Nanobody mutants against Massilia acetolactate synthase

Target, acetolactate synthase from Massilia (possibly one domain of it): MNDPHLPLRFSVPKTATLDTLEAVLAIARRGGLHLAALELDSSAAHDTVFLKLRALEPDLLDLFMTRLHNVIEIIDICPLPEKVARMHVA
Starting nanobody (VHH), the first reference: QVQLQESGGGLVQAGGSLRLSCAASGRTLGIISMGWFRQAPGKEREFVAAIGKYSGSTKYVDSVKGRFTISRDNSKNTVYLEMNSLKPEDTAVYYCGARLSLPGSPEEPSAYDYWGQGTQVTVSS

Predicted starting complex, target first:
């Protein structure tokens, strides 16, 4: 509860979903982050991944975001404010 | 290659307020945090405040807590320092820094990879 969290959303082509999730989770694990929530929505033309990470220090979350921008198949990345995360079913 | 440009400095009477801005340009996607430092003549550069680019986590030196507020607007790649209840000891050149890597703490000047040119803040009694 006191540890910093970062909710975010990203999109990926359906042909790359598993490989992309593996890469993203490996970045998080190697960065010392913990998974707080993960949801995949495959209802649209692209897959949408909702991801909430937890870390002991906020710097680790900020570094993760910079590394996430290097994952080649991700179409867009959006950090979510708290109220957008609530709307998306927590 | 990150360029930082400070603005908003000036002369103000004690008790007054100023708002500093720092606009980042270039390869800004790699920035993990940004910070404000200040340097008075004959003194070392002192940490003032820092903010995580995505996390929004803030840190302040004790002497400015409750008086200064750091914030950011990522759509403009800009951080702000709102300075209230200014005192003569706040007089300094204020520098904006950008940190792109770990390790290092946001309070440490050596952790910052890029610096702006500085903006003068002068608080008269």
């Amino acid at each position: 509860m006191n540890d910093p969290h970062l909710p975010l959303r990203f999109s990926v082509p359906k042909t790359a979903t598993l490989d992309t999730l593996e890469a993203v989770l490996a970045i998080a694990r190697r960065g010392g982050l913990h998974l707080a929530a993960l949801e995949l929505d495959s209802s649209a033309a692209h897959d949408t991944v909702f991801l909430k990470l937890r870390a002991l220090e906020p710097d680790l979350l900020d570094l993760f975001m910079t590394r996430l921008h290097n994952v080649i198949e991700i179409i867009d990345i959006c950090p979510l404010p708290e109220k957008v995360a609530r709307m998306h079913v927590a | 290659q990150v360029q930082l440009q400070e603005s908003g400095g000036g002369l103000v009477q004690a008790g007054g307020s100023l708002r500093l801005s720092c606009a980042a340009s270039g390869r800004t996607l790699g920035i993990i945090s940004m910070g404000w430092f200040r340097q008075a003549p004959g003194k070392e550069r002192e940490f003032v405040a820092a903010i995580g680019k995505y996390s929004g986590s803030t840190k302040y030196v004790d002497s400015v807590k409750g008086r200064f507020t750091i914030s950011r607007d990522n759509s403009k790649n800009t951080v702000y320092l709102e300075m209230n209840s200014l005192k003569p000891e706040d007089t300094a050149v204020y520098y904006c820094g950008a940190r792109l890597s770990l390790p290092g703490s946001p309070e440490e000047p050596s952790a910052y990879d890029y610096w702006g040119q500085g903006t003068q803040v002068t608080v008269s009694s």

Residues are numbered sequentially along each chain as shown, not by an antibody scheme. Acetolactate synthase catalyses the first common step of branched-chain amino acid synthesis.

In the starting model, the nanobody sat on a target helix, mainly around P58, D59, D62, L63, M65 and H69. From CDR1, L29 packed on H69, and I32 on D62 and L63. In CDR2, Y54 and S55 both hydrogen-bonded to D62 through their backbones; the Y54 side chain also covered D62, M65 and H69, S55 added a side-chain hydrogen bond to D62, and S57 lay against P58. From CDR3, R99 formed a salt bridge with D59, while L102 packed on D59 and L63.

The structures and the outcomes below all come from a prediction model's view of the interface; nothing here has been tested in the laboratory. Each mutant was compared with the reference, meaning the best design up to that point.

1. The mutant L29H/I32H changed two CDR1 residues and scored far below the reference, which was kept. Before the change, L29 packed on the target's H69 and I32 on its D62 and L63. The model could not place the mutant with confidence, so its new contacts are unknown. One plausible reason is that histidine, being polar, suited the greasy side chain of L63 less well than isoleucine did.

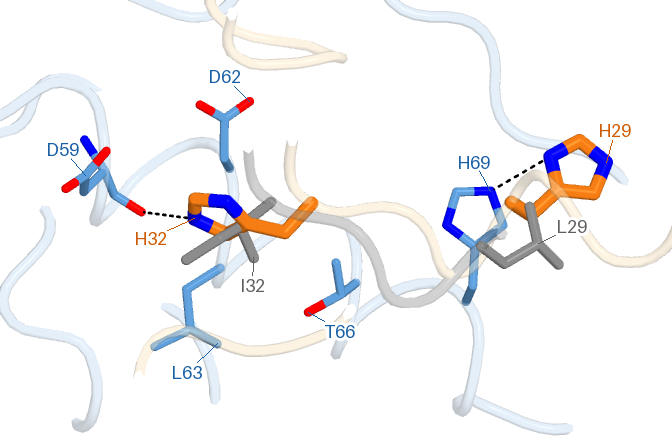
Close-up of I32H and L29H with target residues including D62, L63 and H69; the old side chains are gray, the new ones orange and the target's residues blue. In every panel, a dashed line is a polar contact in that particular model; the text goes by what most predictions agree on, which may be fewer bonds.

2. I31T/Y54I paired a CDR1 mutation with one in CDR2, and computed binding went down sharply; the reference stayed. I31 had made only slight contact with the target's T66, whereas Y54 covered D62, M65 and H69 and bonded to D62 through its backbone. No reliable pose came back. Isoleucine has no aromatic ring, so it probably covered this patch less fully, though I31T may also have contributed.

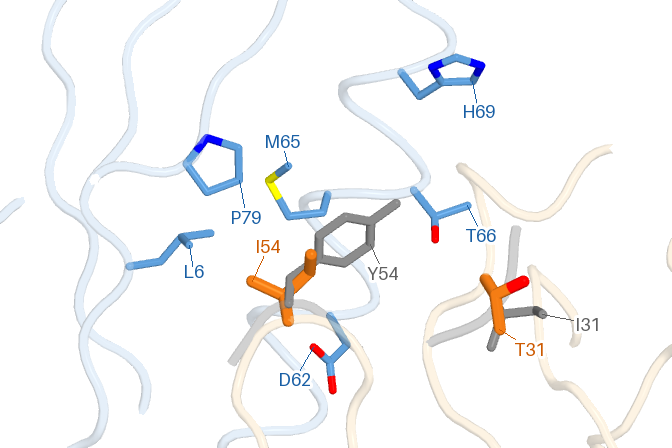
Close-up of Y54I and I31T with target residues including D62, M65, T66 and H69.

3. S57Y/A111G combined a CDR2 mutation with one in CDR3. The result was a predicted gain, and the mutant became the new reference. S57 had only packed on the target's P58; Y57 packed on P58 and D59, and its side chain hydrogen-bonded to D59. Position 111 had no steady target contact before or after. The larger aromatic side chain, with its hydroxyl, likely accounts for the added contacts, but A111G was not tested alone.

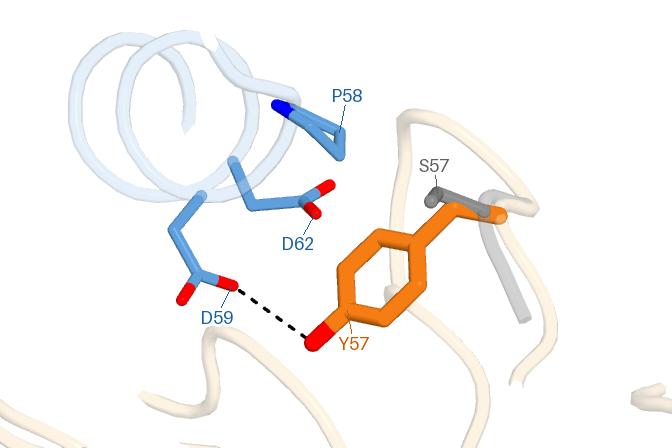
Close-up of S57Y with target residues P58, D59 and D62.

4. L102N/G104N, both in CDR3, scored below the reference, so neither mutation was kept. L102 had packed on the target's D59 and L63, and N102 held no steady contact. G104 had only grazed D59, and N104 made no lasting contact either. The likely cost was the leucine's hydrophobic packing, which the polar asparagine did not replace.

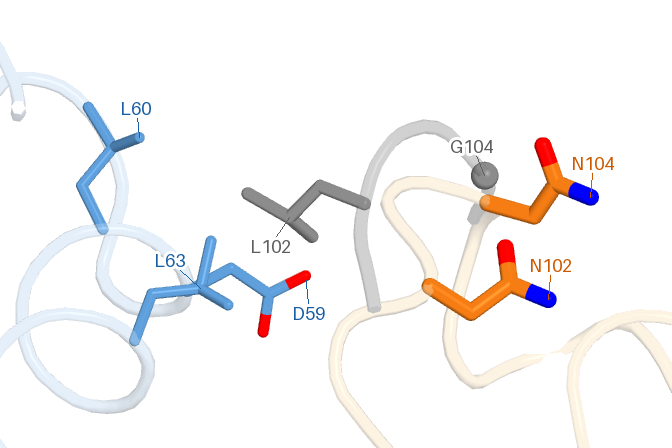
Close-up of L102N and G104N with target residues D59, L60 and L63.

5. With L29N/Y57V, one mutation in CDR1 and one in CDR2, there was a predicted loss, and the reference was unchanged. L29 had packed on the target's H69; N29 made only a light contact with T66. Y57 had reached P58 and D59 and hydrogen-bonded to D59, but V57 kept only P58. Valine is smaller and has no hydroxyl, which fits the lost contacts at 57. How much each mutation cost cannot be separated.

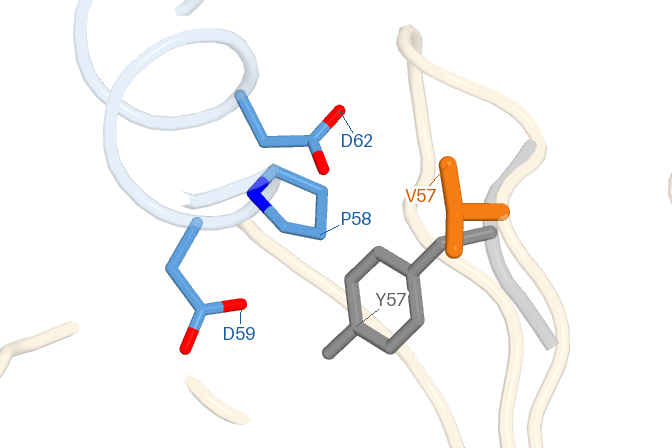
Close-up of Y57V with target residues P58, D59 and D62.

6. G52H/S55N altered two CDR2 positions facing the target's D62, and the mutant scored far below the reference, which stood. G52 had just touched D62, while S55 bonded to it through both backbone and side chain. The mutant had no trustworthy placement. Both new side chains were bulkier than the old ones, so crowding around D62 is a reasonable guess.

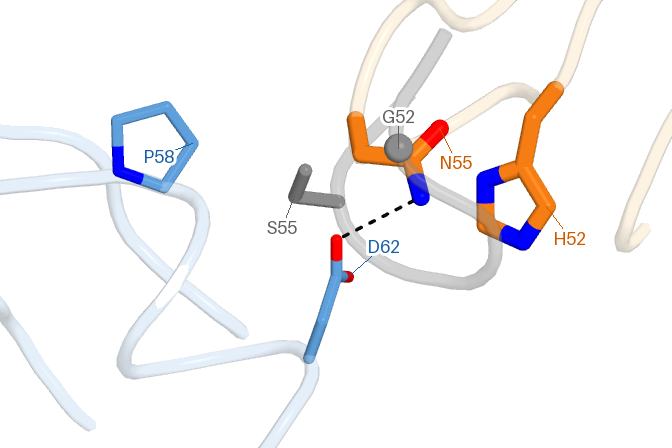
Close-up of S55N and G52H with target residues P58 and D62.

7. G30T/I32M/Y54I spread three mutations over CDR1 and CDR2. Computed binding fell by a large margin, and all three were dropped. In the reference, G30 brushed the target's T66, I32 packed on D62 and L63, and Y54 covered D62, M65 and H69. The mutant's pose was too uncertain to read. The loss of the aromatic ring at 54 may again have mattered, but the three effects cannot be told apart.

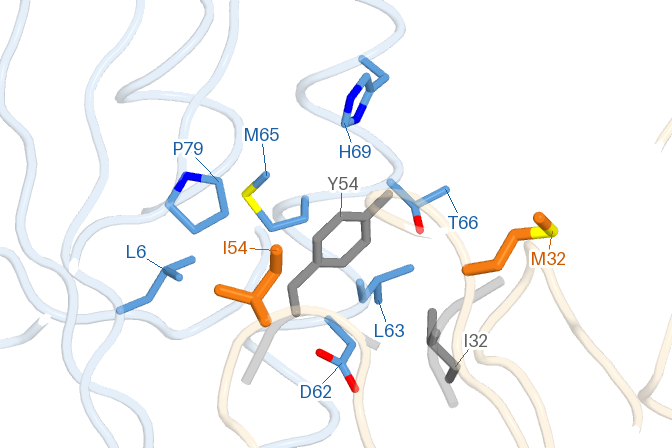
Close-up of Y54I and I32M with target residues including D62, L63, M65 and H69.

8. The mutant L29V/Y54F/Y57R came out far below the reference, which was retained. L29 had packed on the target's H69, Y54 on D62, M65 and H69, and Y57 on P58 and D59. No confident arrangement was predicted for the mutant. Y57R replaced an aromatic ring with a flexible charged chain, a likely poorer match for P58, but the contacts do not show which mutation did the damage.

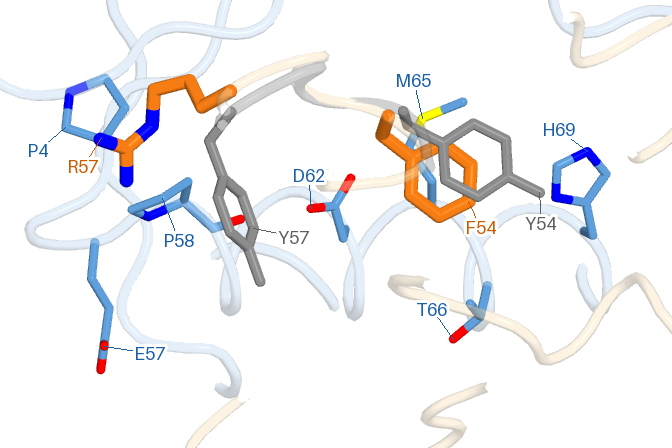
Close-up of Y57R and Y54F, the variant laid onto the earlier design's pose, with target residues including P58, D62, M65 and H69.

9. L29S/P103R, in CDR1 and CDR3, gave a predicted gain, and both mutations were carried forward. At their own positions the contacts did not improve: L29 had packed on the target's H69, S29 only skimmed T66, and residue 103 had no steady contact before or after. The change appeared at Y57, which gave up its hydrogen bond to D59, packed on P4 and hydrogen-bonded to the backbone of H5. These new contacts may explain the gain, but which mutation prompted them is unclear.

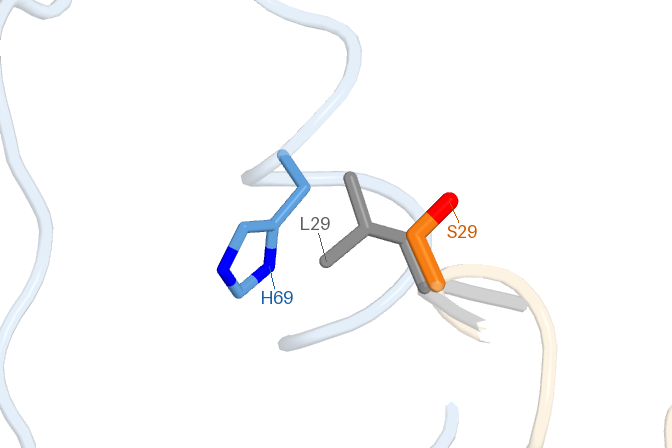
Close-up of L29S with target residue H69.

10. M34Y/K53A/S110D placed one mutation in each CDR. The mutant scored above the reference and replaced it. K53 had made only marginal contact with the target's D62; A53 hydrogen-bonded to D62 through its backbone. Positions 34 and 110 had no steady target contact in either model. Elsewhere, S29 now packed on H69 and Y54 on P79. Alanine's small size may have let the loop sit closer to D62, although the other two mutations could have helped.

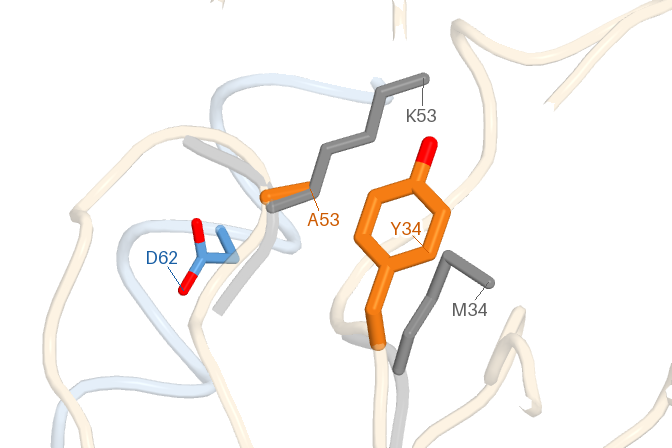
Close-up of K53A and M34Y with target residue D62.

11. I32L/G52Y/A53V came next, and computed binding went down steeply; the reference held. I32 had packed on the target's D62 and L63, G52 had lightly touched D62, and A53 had bonded to D62 through its backbone. The contacts of the mutant could not be resolved. Swapping glycine for bulky tyrosine beside D62 probably caused crowding, with the other two mutations as possible contributors.

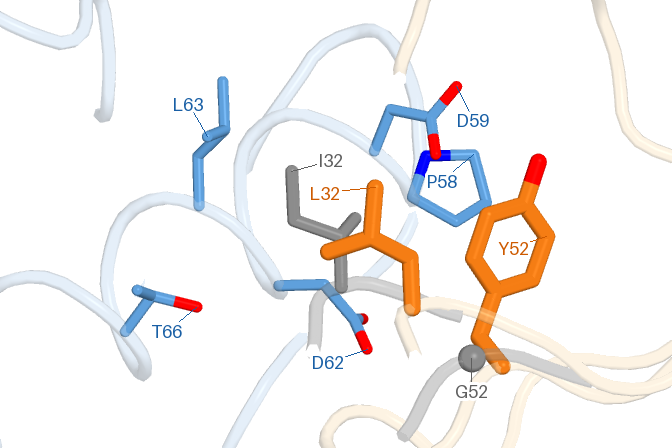
Close-up of I32L and G52Y with target residues including D59, D62, L63 and T66.

12. I31D/Y57L was a large predicted loss, leaving the reference in place. I31 had touched the target's T66 only slightly. Y57 had packed on P4 and P58, with its side chain hydrogen-bonded to the backbone of H5. The model settled on no dependable pose. Leucine is hydrophobic but has neither ring nor hydroxyl, so it likely replaced Y57 poorly; the new charge at 31 may also have hurt.

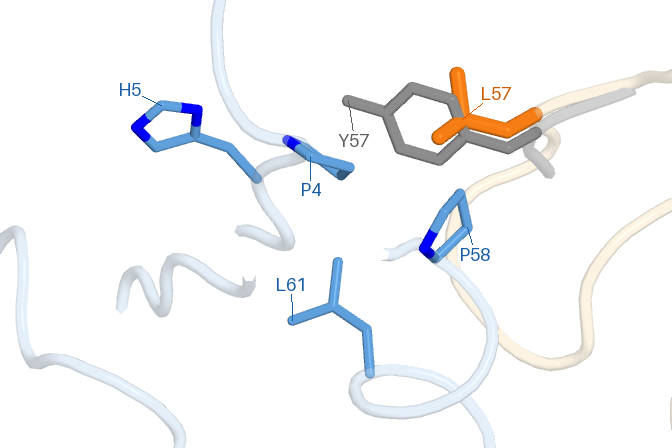
Close-up of Y57L, the variant laid onto the earlier design's pose, with target residues P4, H5, P58 and L61.

13. R99I/P106I, both in CDR3, scored far below the reference, and neither was adopted. R99 had formed a salt bridge with the target's D59, and P106 had made a slight contact with the same residue. The mutant's position was not predicted reliably. Isoleucine carries no charge, so it could not have kept the salt bridge, which is the most likely reason for the drop.

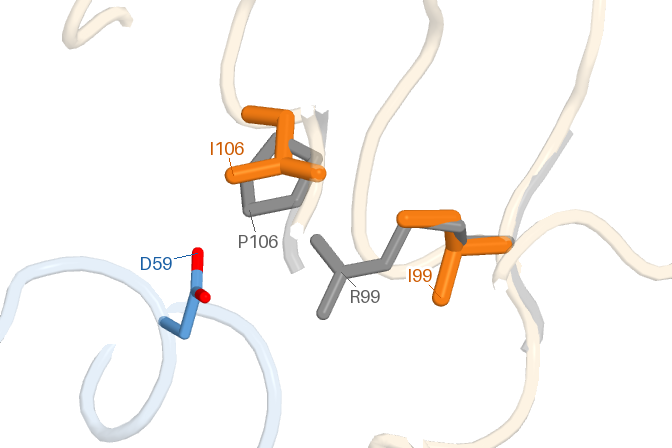
Close-up of R99I and P106I with target residue D59.

14. For S55H/R99Q, one mutation in CDR2 and one in CDR3, computed binding dropped heavily, and the reference remained. S55 had bonded to the target's D62 through backbone and side chain, and R99 had been salt-bridged to D59. No firm pose emerged. Glutamine is polar but neutral, so the charge pairing with D59 was lost, and that probably weighed on the result alongside the bulkier residue at 55.

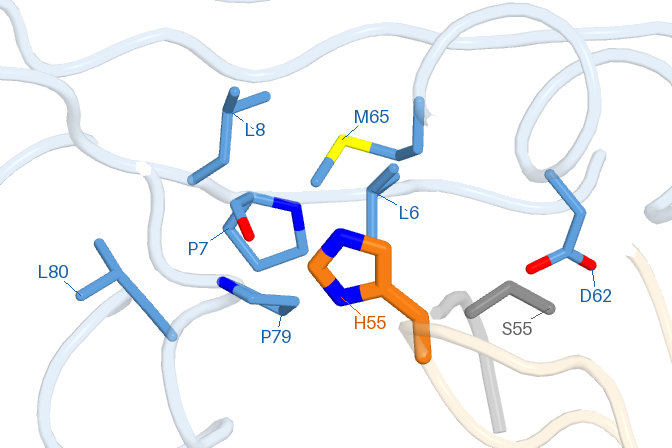
Close-up of S55H, the variant laid onto the earlier design's pose, with target residues including L6, D62, M65 and P79.

15. The mutant I31Q/Y54W/P106A had one mutation in each CDR and scored far below the reference, which did not change. I31 and P106 had only brushed the target's T66 and D59. Y54 had packed on M65, H69 and P79, with a backbone hydrogen bond to D62. The mutant could not be placed confidently. Tryptophan keeps an aromatic character but is larger than tyrosine, so it may not have fitted the same space.

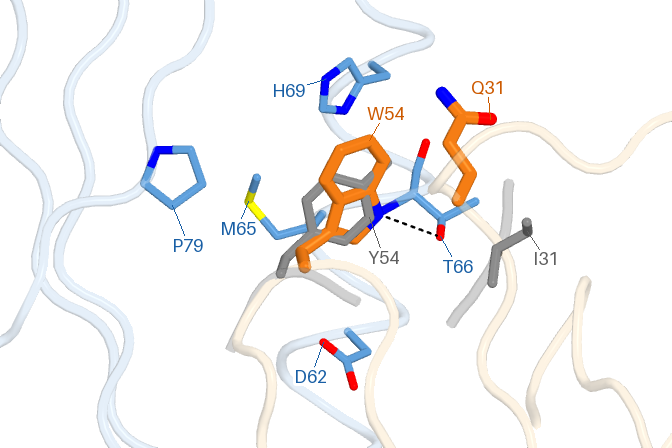
Close-up of Y54W and I31Q with target residues including D62, M65, H69 and P79.

16. Y57F/P106Y scored level with the reference, so the reference was kept. F57 still packed on the target's P4 and P58 but lost the hydrogen bond to the backbone of H5, as expected without a hydroxyl. Y106 touched D59 as lightly as P106 had, and Y54 no longer packed on P79. The aromatic ring may matter more at 57 than the hydroxyl, unless P106Y hid a cost.

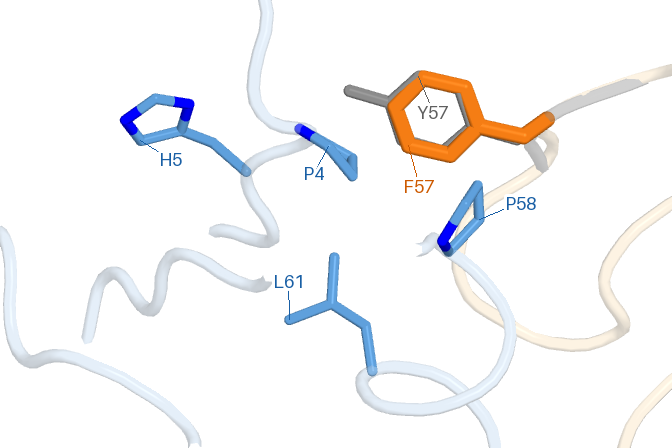
Close-up of Y57F with target residues P4, H5, P58 and L61.

17. Y57S/L102P was a predicted loss, and the reference stood. S57 kept the target's P58 but lost P4 and the bond to H5. P102 still packed on D59 and L63, as L102 had. I32 gained packing on D59, and Y54 on D62, yet these did not make up the difference. The small serine's lost reach is the likelier cause, though a penalty from proline cannot be excluded.

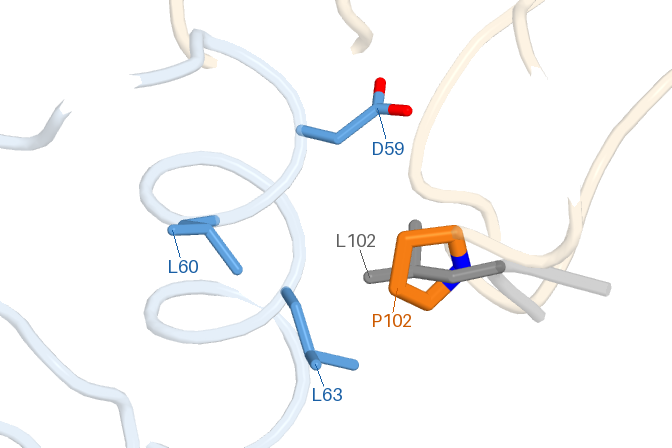
Close-up of L102P with target residues D59, L60 and L63.

The best design overall was the mutant from paragraph 10, which carried L29S, M34Y, K53A, S57Y, P103R, S110D and A111G. It scored far above the starting nanobody, with moderate confidence in its predicted interface.

Final nanobody: QVQLQESGGGLVQAGGSLRLSCAASGRTSGIISYGWFRQAPGKEREFVAAIGAYSGYTKYVDSVKGRFTISRDNSKNTVYLEMNSLKPEDTAVYYCGARLSLRGSPEEPDGYDYWGQGTQVTVSS

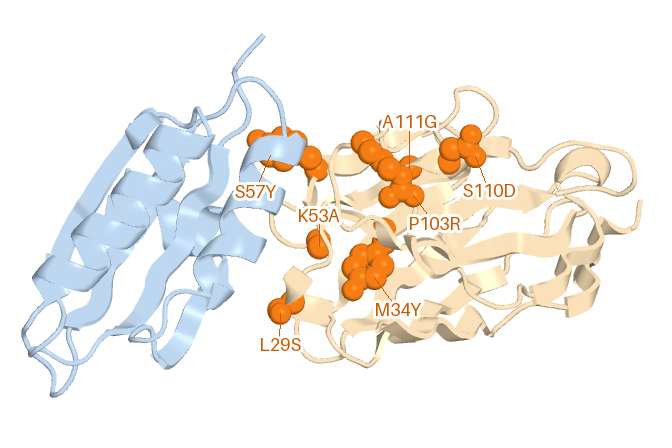
The whole final complex, with the target pale blue, the binder pale orange and the side chains that differ from the start shown as orange spheres.

What this target wants from a binder

The predictions favor a nanobody that holds the target's D59 and D62 while covering the hydrophobic surface around them. Because most mutations were tested together, the advice for single positions is tentative.

At 57, the predictions favor an aromatic side chain that reaches P58 and P4. Tyrosine came with a gain and phenylalanine with no change, while valine, leucine, arginine and serine all appeared in losing mutants. At 54, tyrosine is best kept: isoleucine, phenylalanine and tryptophan each came with a large loss. Isoleucine at 32 also looks worth keeping, since histidine, methionine and leucine fared badly there, always in company.

Around D62, small residues are favored: glycine at 52, alanine at 53 and serine at 55. Every bulkier choice tried in their place came with a large loss. Facing D59, arginine at 99 supplies the opposite charge, and both neutral replacements accompanied steep drops. Leucine at 102 is the safer choice against L63, as asparagine and proline both appeared in weaker mutants.

Serine at 29 was part of a gain, so a large hydrophobic residue does not seem necessary there. The mutations at 34, 103, 110 and 111 came with gains but made no steady target contact, so their own value remains unknown.